# Design review of a minibinder against a Burkholderiales sugar transferase domain

A methionine on one of the target's helices sits in the middle of this site, with four hydrophobic side chains of the starting binder gathered around it. The target is a nucleotide-diphospho-sugar transferase domain-containing protein from Burkholderiales, and the binder is an 82-residue helical miniprotein. Nothing here is measured: every structure and outcome comes from prediction.

Target: MNTPPPKRPRSLMIATPIMDGLLDYRHVAALMGSADLLRRHGVRYTIAYEIGNSLIADARNRLVARFLAEDWDDLLFIDADIAWQPESLLRLLAWDVPFVAATYPRKSATPRFAIEFGPTITRVGELFVASRVGTGFMRLRRDALQRLAAAHPELRLRDSNDPPNPHYMALFDTGVHEGQYVGEDFLFCDRWRALGGQVLVDADIPLQHIGTRVWEGRLADFLQPNRGAAA

Starting binder: GRLTSDEFAKVFKEAFDEVFDEVRRRYGSKGEDKLRRAISEALIKFLEKLGEYDFSDIDPEDLKKIFLAIFYEAAEIFEQQQ

Structure prediction before any mutation:
């Protein structure tokens, strides 16, 4: 019953890294439907791609650099293999928070989502507090990215592009954190939390994570003399 | 009427399949990855300019024509490379 009034940004950059240069038609359809809704709700938008970068982390860094160099209120990362309902995009934009994402099933045999929680699952209003979340559907307010950039001057990168972008920095990076290899999306969340930021997640947004068909098998099923019902 | 996301996807797929099947019929299955990349490149250019257009009341037949134009442009690039 206590629904907060919507607080949509006035402008939005939708940012998609494309490693292999391929787009799924369901992603395109969701994007075009979202563009219609954004226009109807008076949200100015642009669609930005980073194409063919062999390093996904660097592709995201270049998209952040473009965002900071241009005049957009919010950055929304959407992976090229994600599809969504257009209304879900507006729902994500309506949260008056600096960092909010939706999550999606991983492409694996066991159904797990691209999310990690702390030892206790807590909430801020209707949003869940996570430790880490994937970047496949992640919204970042400008001030969140500015705080991250200001906190990490050591991450500034020389930009060989012409003209160089002064906002180019390694906010997304893979690395070792507490003896574990950490992917670029999870390390980004760790940096945000280190500033006292919250990784907030809207668990009610359904997402499709699009892959190729997978032939599945488990060795135990082939090795057992008595085939179980599990196969 | 306003198209749903599913209706957009159906129109897209119809246009894609039409062009893809035409190219496959002419040139066989070799180079399908190159054709998919050419289509994606053309589509990316269109999507980067999407904010310059108003598709709020687009007719499905007109939308299909737009997708066909995009995909046939990509197919022309692919054919020049064969």

That methionine, Met32, lies between the target's Tyr25 and a charged patch formed by its Asp36, Arg39 and Arg40. Each round changes binder residues in the template, the best design so far.

Round 1. Phenylalanine goes in place of Ser40, tryptophan in place of Gly51 and aspartate in place of Tyr53. Ser40, on helix 2, hydrogen-bonds to the target's backbone at Gly21 and Leu23; the other two make little or no contact. The resulting complex is likely far looser than the template's, and no reliable pose emerges. Lost hydrogen bonds or added bulk could be responsible.

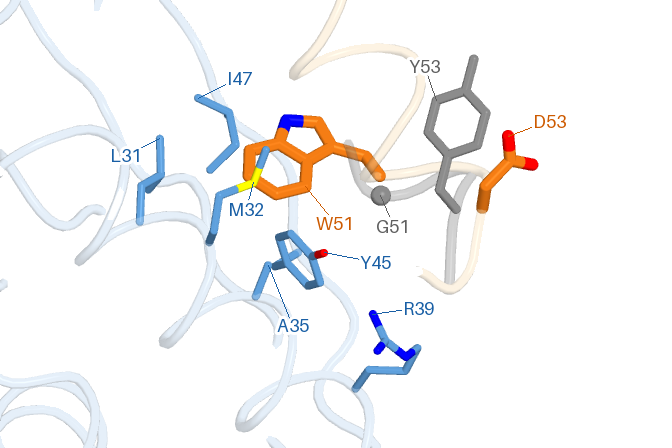
Tryptophan in place of Gly51 and aspartate in place of Tyr53 near target Met32, Arg39 and Tyr45, with old side chains gray, new ones orange and target residues blue. Each close-up shows one of several predicted models, with close polar atoms joined by dashes; the text counts only contacts that most of the models share.

Round 2. Consider valine in place of Ser5, arginine in place of Lys13 and leucine in place of Phe55. The old residues respectively meet the target's Pro86, graze its Tyr25 and rest on its Met32. Predicted affinity rises, and all three changes enter the template. Val5 adds the target's Ala29 and Ala30, and Arg13 settles against Tyr25, which may outweigh Leu55's fainter contact with Met32.

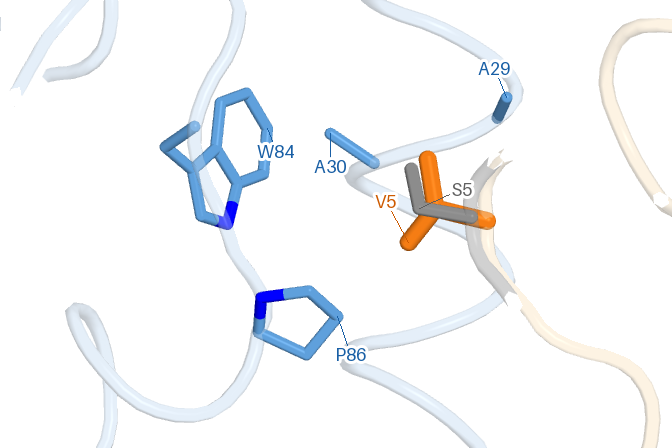
Valine in place of Ser5, with target Ala29, Ala30 and Pro86.

Round 3. Histidine goes in place of Phe12, which lies on helix 1 against the target's Tyr25 and Val28. This shifts predicted binding strongly for the better and is carried forward. His12 touches the same two residues, so contacts do not explain the gain. A smaller, more polar ring may simply suit this spot.

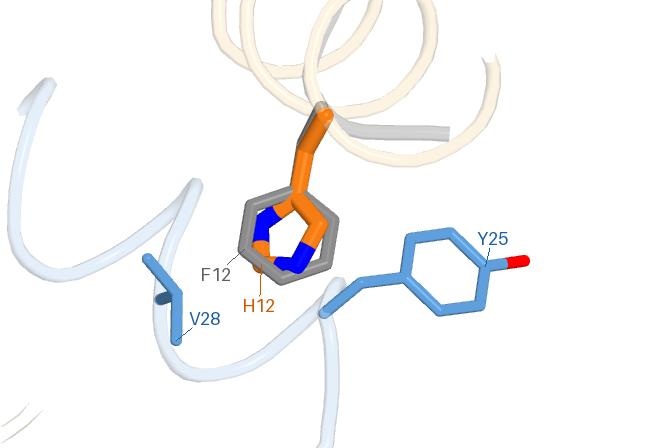
Histidine in place of Phe12, with target Tyr25 and Val28.

Round 4. Tyrosine goes in place of Leu43, a helix 2 residue resting on the target's Val28. The change greatly weakens the modelled interaction. Tyr43 also reaches the target's Leu23 and Tyr25, but binder Val5 loses both its alanine contacts, suggesting that the larger ring displaces helix 1.

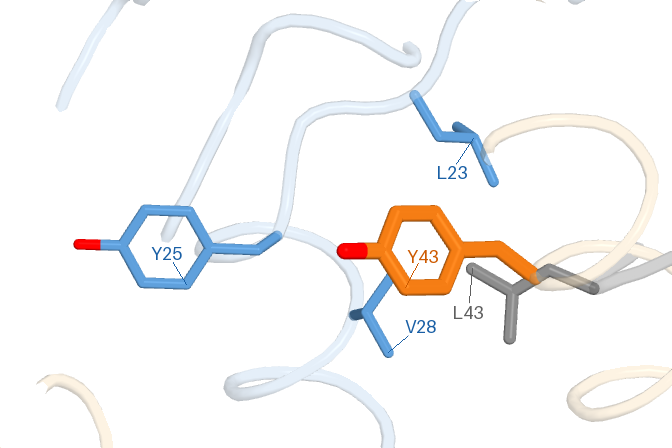
Tyrosine in place of Leu43, with target Leu23, Tyr25 and Val28.

Round 5. Alanine goes in place of Val5, arginine in place of Phe8 and methionine in place of Glu48. Val5 covers the target's Ala29, Ala30 and Pro86, Phe8 its Ala29, Met32 and Gly33, and Glu48 its Tyr49. This complex is likely looser than the template's. Arg8 pairs with the target's Asp36 but nears its Arg40, and the binder shifts, taking Ala9 and His12 off target Tyr25. The salt bridge seems a poor trade for that packing.

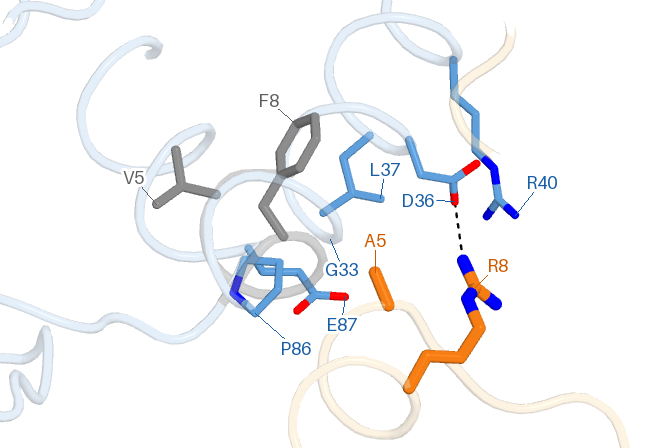
Alanine in place of Val5 and arginine in place of Phe8 near target Asp36, Leu37 and Arg40, with the old binder overlaid on the new pose.

Round 6. Consider alanine in place of Val5, now with valine in place of both Ser56 and Leu63. Val5 spans the target's alanine pair and Pro86, while Ser56 only brushes its Asp36 and Arg40, and Leu63 its Met32. Predicted affinity falls. Ala5 retains only Pro86 and neither new valine holds a contact, so the binder probably covers too little surface.

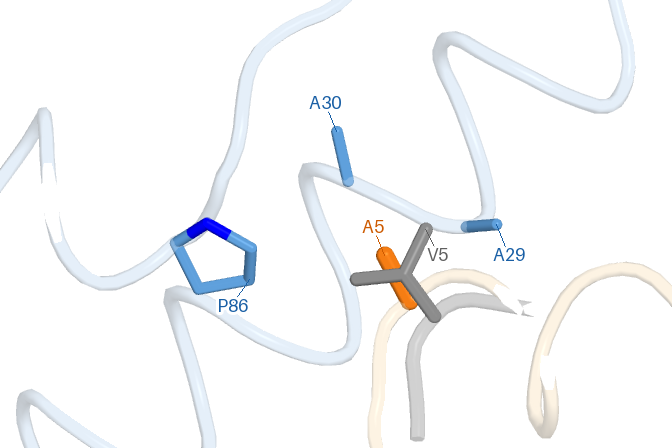
Alanine in place of Val5, with target Ala29, Ala30 and Pro86.

Round 7. Lysine goes in place of Phe8, leucine in place of Arg13 and leucine in place of Gly51. Phe8 lies over the target's Met32, Arg13 meets its Tyr25, and Gly51 grazes its Arg39 and Tyr45. Together the changes shift predicted binding sharply for the worse. Both leucines find new partners, but the pose moves and Lys8 holds nothing, perhaps because a charged chain suits this nonpolar patch poorly.

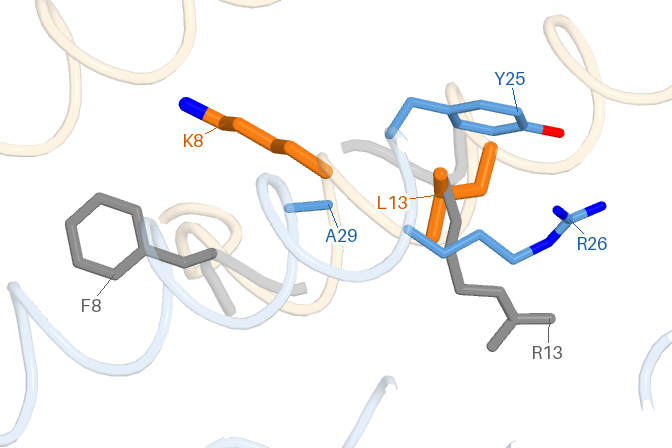
Leucine in place of Arg13 and lysine in place of Phe8 near target Tyr25, Arg26 and Ala29, with the old binder overlaid on the new pose.

Round 8. Lysine goes in place of Arg2, methionine in place of Phe8 and phenylalanine in place of Asp54. Arg2 forms salt bridges with the target's Asp36 and Glu87, Phe8 covers its Met32, and Asp54 lies against its Arg39. The modelled interaction is much weaker. The binder docks differently and none of the new residues keeps a contact, possibly because several anchors go at once.

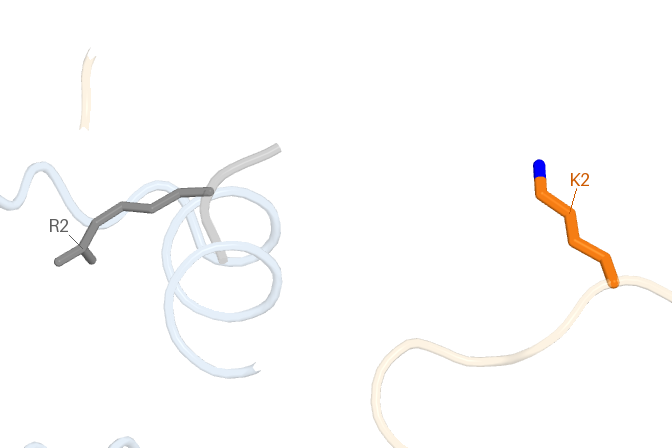
Lysine in place of Arg2, with the old binder overlaid on the new pose and no target residue close enough to draw.

Round 9. Tyrosine goes in place of Glu52, a helix 2 residue with no lasting target contact. The complex is likely far looser than the template's, and the binder takes another pose. Tyr52 finds no partner either, so contacts leave this unexplained.

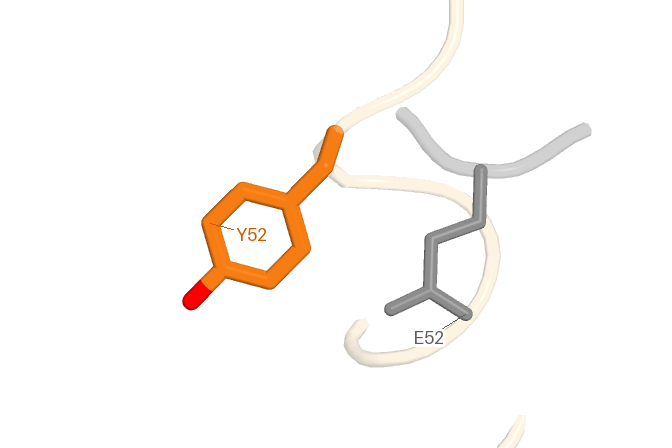
Tyrosine in place of Glu52, with the old binder overlaid on the new pose and no target residue close enough to draw.

Round 10. Consider glutamine in place of Phe8, tyrosine in place of His12 and phenylalanine in place of Glu48. The old residues rest on the target's Met32, Tyr25 and Tyr49 respectively. Predicted affinity drops steeply. Tyr12 keeps histidine's partners, but Gln8 only skims Met32 and Phe48 leaves Tyr49. Thinner packing on both helices is a plausible cause.

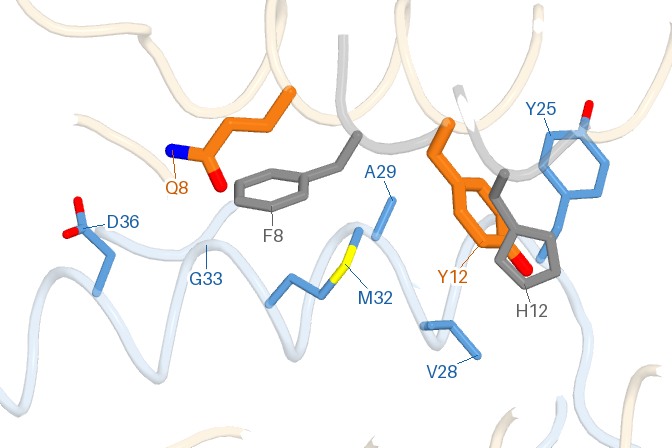
Tyrosine in place of His12 and glutamine in place of Phe8, with target Tyr25, Val28 and Met32.

Round 11. Isoleucine goes in place of Leu47, lysine in place of Glu48 and phenylalanine in place of Leu55. Leu47 nestles among the target's Val28, Leu31 and Tyr49, Glu48 also meets Tyr49, and Leu55 grazes target Met32. The set shifts predicted binding heavily for the worse. These contacts all survive, so they offer no explanation, though binder Asp54 now approaches the like-charged target Asp36.

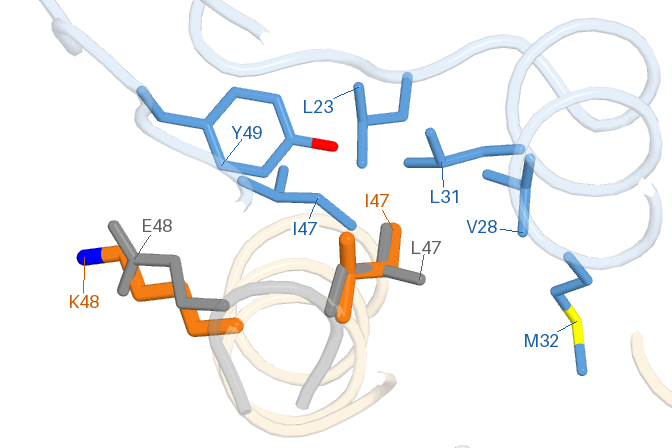
Isoleucine in place of Leu47 and lysine in place of Glu48, with target Val28, Leu31 and Tyr49.

Round 12. Valine goes in place of Arg36, which lightly touches the target's Leu22 from helix 2. The change greatly weakens the predicted interaction, although Val36 makes the same light contact. The cause may lie within the binder, since branched valine favors a helix less than arginine does.

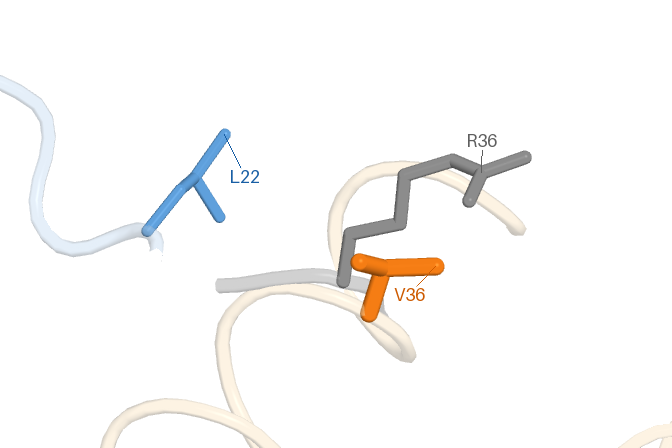
Valine in place of Arg36, with target Leu22.

Round 13. Histidine goes in place of Arg2, leucine in place of Phe8 and phenylalanine in place of Tyr53. Arg2 bridges the target's Asp36 and Glu87, Phe8 covers its Met32, and the Tyr53 backbone hydrogen-bonds to its Arg39. The complex is likely much looser than the template's. The binder sits differently, with all three positions disengaged, perhaps again for want of the salt bridges and the ring at position 8.

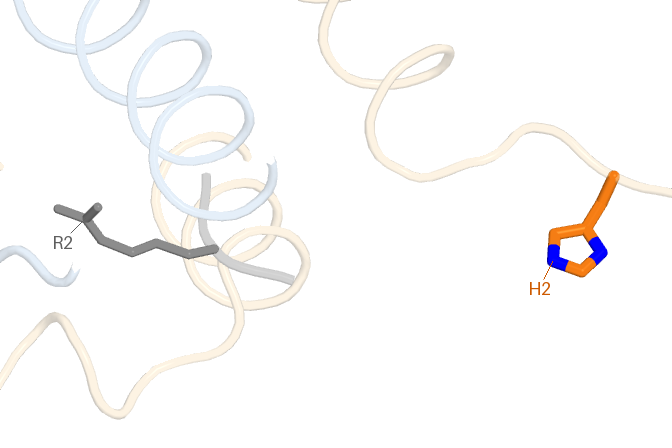
Histidine in place of Arg2, with the old binder overlaid on the new pose and no target residue close enough to draw.

Round 14. Consider tyrosine in place of Phe8, histidine in place of Arg37 and asparagine in place of Ser40. Phe8 covers the target's Ala29, Met32 and Gly33, while Arg37 and Ser40 hydrogen-bond to its backbone at Asp20 and Leu23. Predicted affinity rises, and all three join the template. Tyr8 and Asn40 preserve the old contacts, His37 trades its hydrogen bond for packing on target Leu22, and binder Ser56 gains a hydrogen bond to target Asp36. The benefit may come from adding contacts around an intact core.

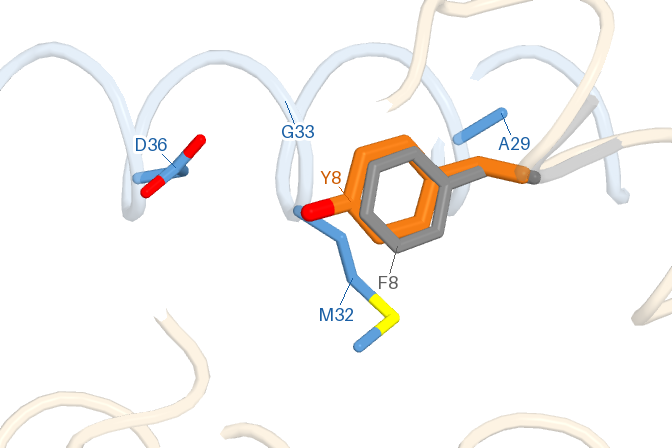
Tyrosine in place of Phe8, with target Ala29, Met32, Gly33 and Asp36.

Round 15. Tyrosine goes in place of Arg2, alanine in place of Val11 and phenylalanine in place of His12. Arg2 pairs with the target's Asp36 and Glu87, Val11 has no steady partner, and His12 meets target Tyr25 and Val28. The changes shift predicted binding unfavorably. Tyr2 touches Asp36 but cannot form salt bridges, and binder Asp57 loses its own with target Arg40. Undoing round 3 probably contributes too.

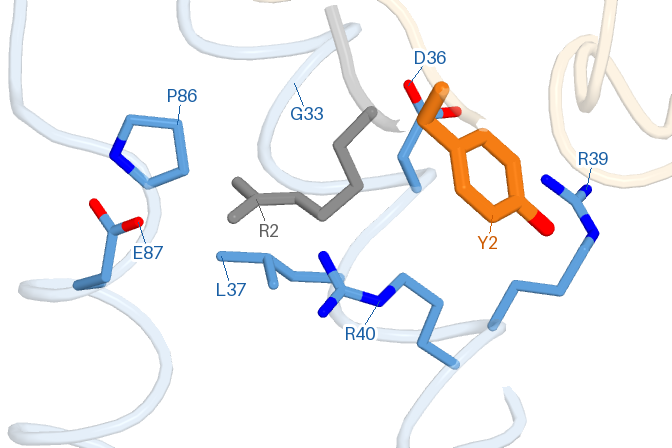
Tyrosine in place of Arg2, with target Asp36, Arg40 and Glu87.

Round 16. Phenylalanine goes in place of Val5, valine in place of Ala9 and alanine in place of Leu50. Val5 meets the target's alanine pair and Pro86, Ala9 its Tyr25, and Leu50 its Met32, Ala35 and Ile47. The modelled interaction weakens greatly. Phe5 and Val9 reach target Arg26, but Phe5 leaves Pro86 and Ala50 makes only glancing contacts, probably leaving a gap beside Met32.

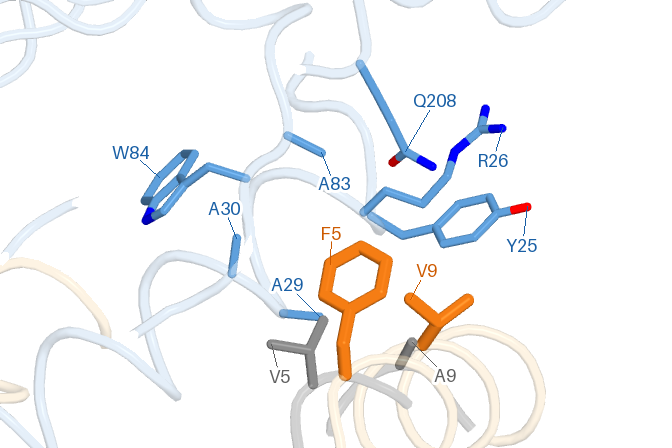
Phenylalanine in place of Val5 and valine in place of Ala9, with target Tyr25, Arg26, Ala29 and Ala30.

Round 17. Methionine goes in place of Arg13, arginine in place of Leu47 and tyrosine in place of Leu63. Arg13 lies on the target's Tyr25, Leu47 among its Val28, Leu31 and Tyr49, and Leu63 just reaches its Met32. The complex is likely far looser than the template's, with no dependable pose. A charge buried at position 47 is the chief suspect.

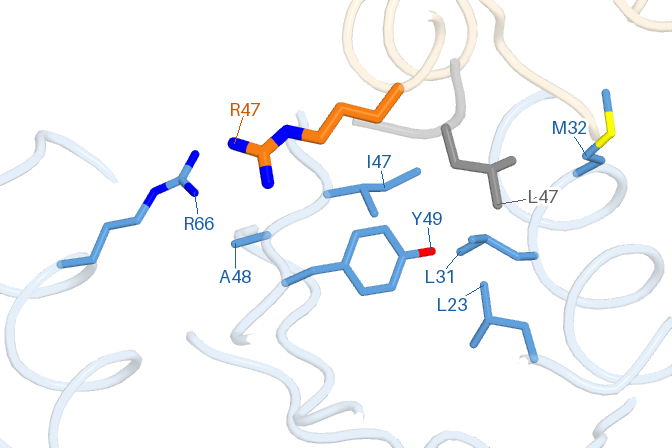
Arginine in place of Leu47 near target Leu31, Met32 and Tyr49, with the variant overlaid on the earlier pose.

Round 18. Consider leucine in place of Asp54, a loop residue that forms a salt bridge with the target's Arg39. Predicted affinity falls sharply, and no convincing pose remains. Leucine cannot pair with arginine, which suggests that this bridge helps position the binder.

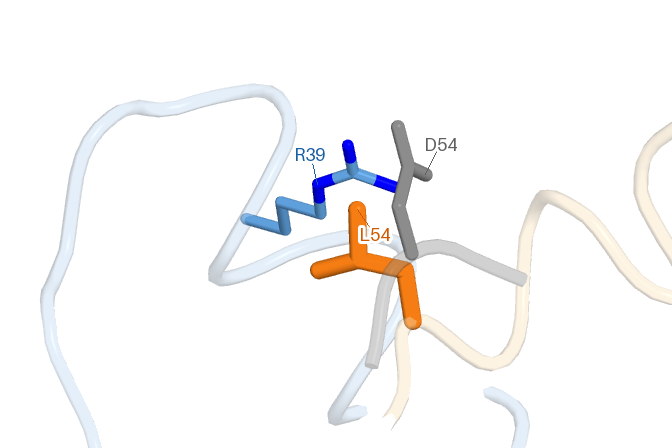
Leucine in place of Asp54, with target Arg39.

The best design is the round 14 template, which carries the changes of rounds 2, 3 and 14. Its interface is confidently modelled, and it is predicted to bind far better than the start.

Final binder: GRLTVDEYAKVHREAFDEVFDEVRRRYGSKGEDKLRHAINEALIKFLEKLGEYDLSDIDPEDLKKIFLAIFYEAAEIFEQQQ

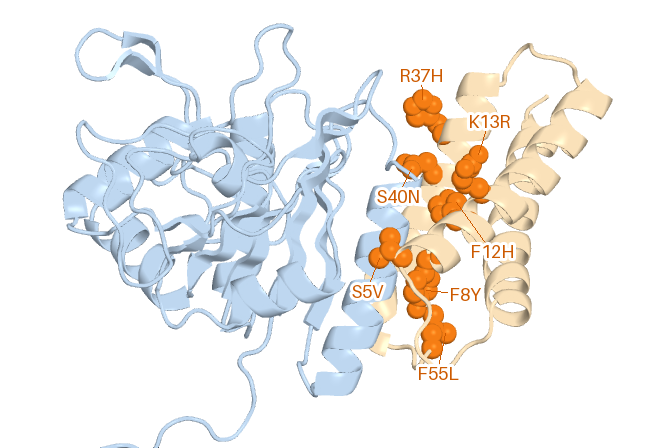
The final complex, with the target pale blue, the binder pale orange and the changed side chains as orange spheres.

The predictions favor a hydrophobic center on the target's Val28, Leu31, Met32 and Tyr49, supplied by binder Leu43, Ile44, Phe46, Leu47, Leu50 and Phe67, though Ile44, Phe46 and Phe67 are never varied. On helix 1 they favor histidine at 12 against target Tyr25, the one gain traced to a single change. Valine at 5 and an aromatic ring at 8 also appear preferred, on evidence from combined changes.

At the rim, they favor binder Asp54 opposite target Arg39, Arg2 reaching target Asp36 and Glu87, and a small hydrogen-bonding side chain at 40 for the backbone of target Leu23. They argue against a bulky ring at 43, leucine at 54 and, less directly, charge at 8 or 47 and a short side chain at 50. Binder Arg36 and Glu52 are best kept too, since replacing either is predicted to be costly despite how little they touch the target.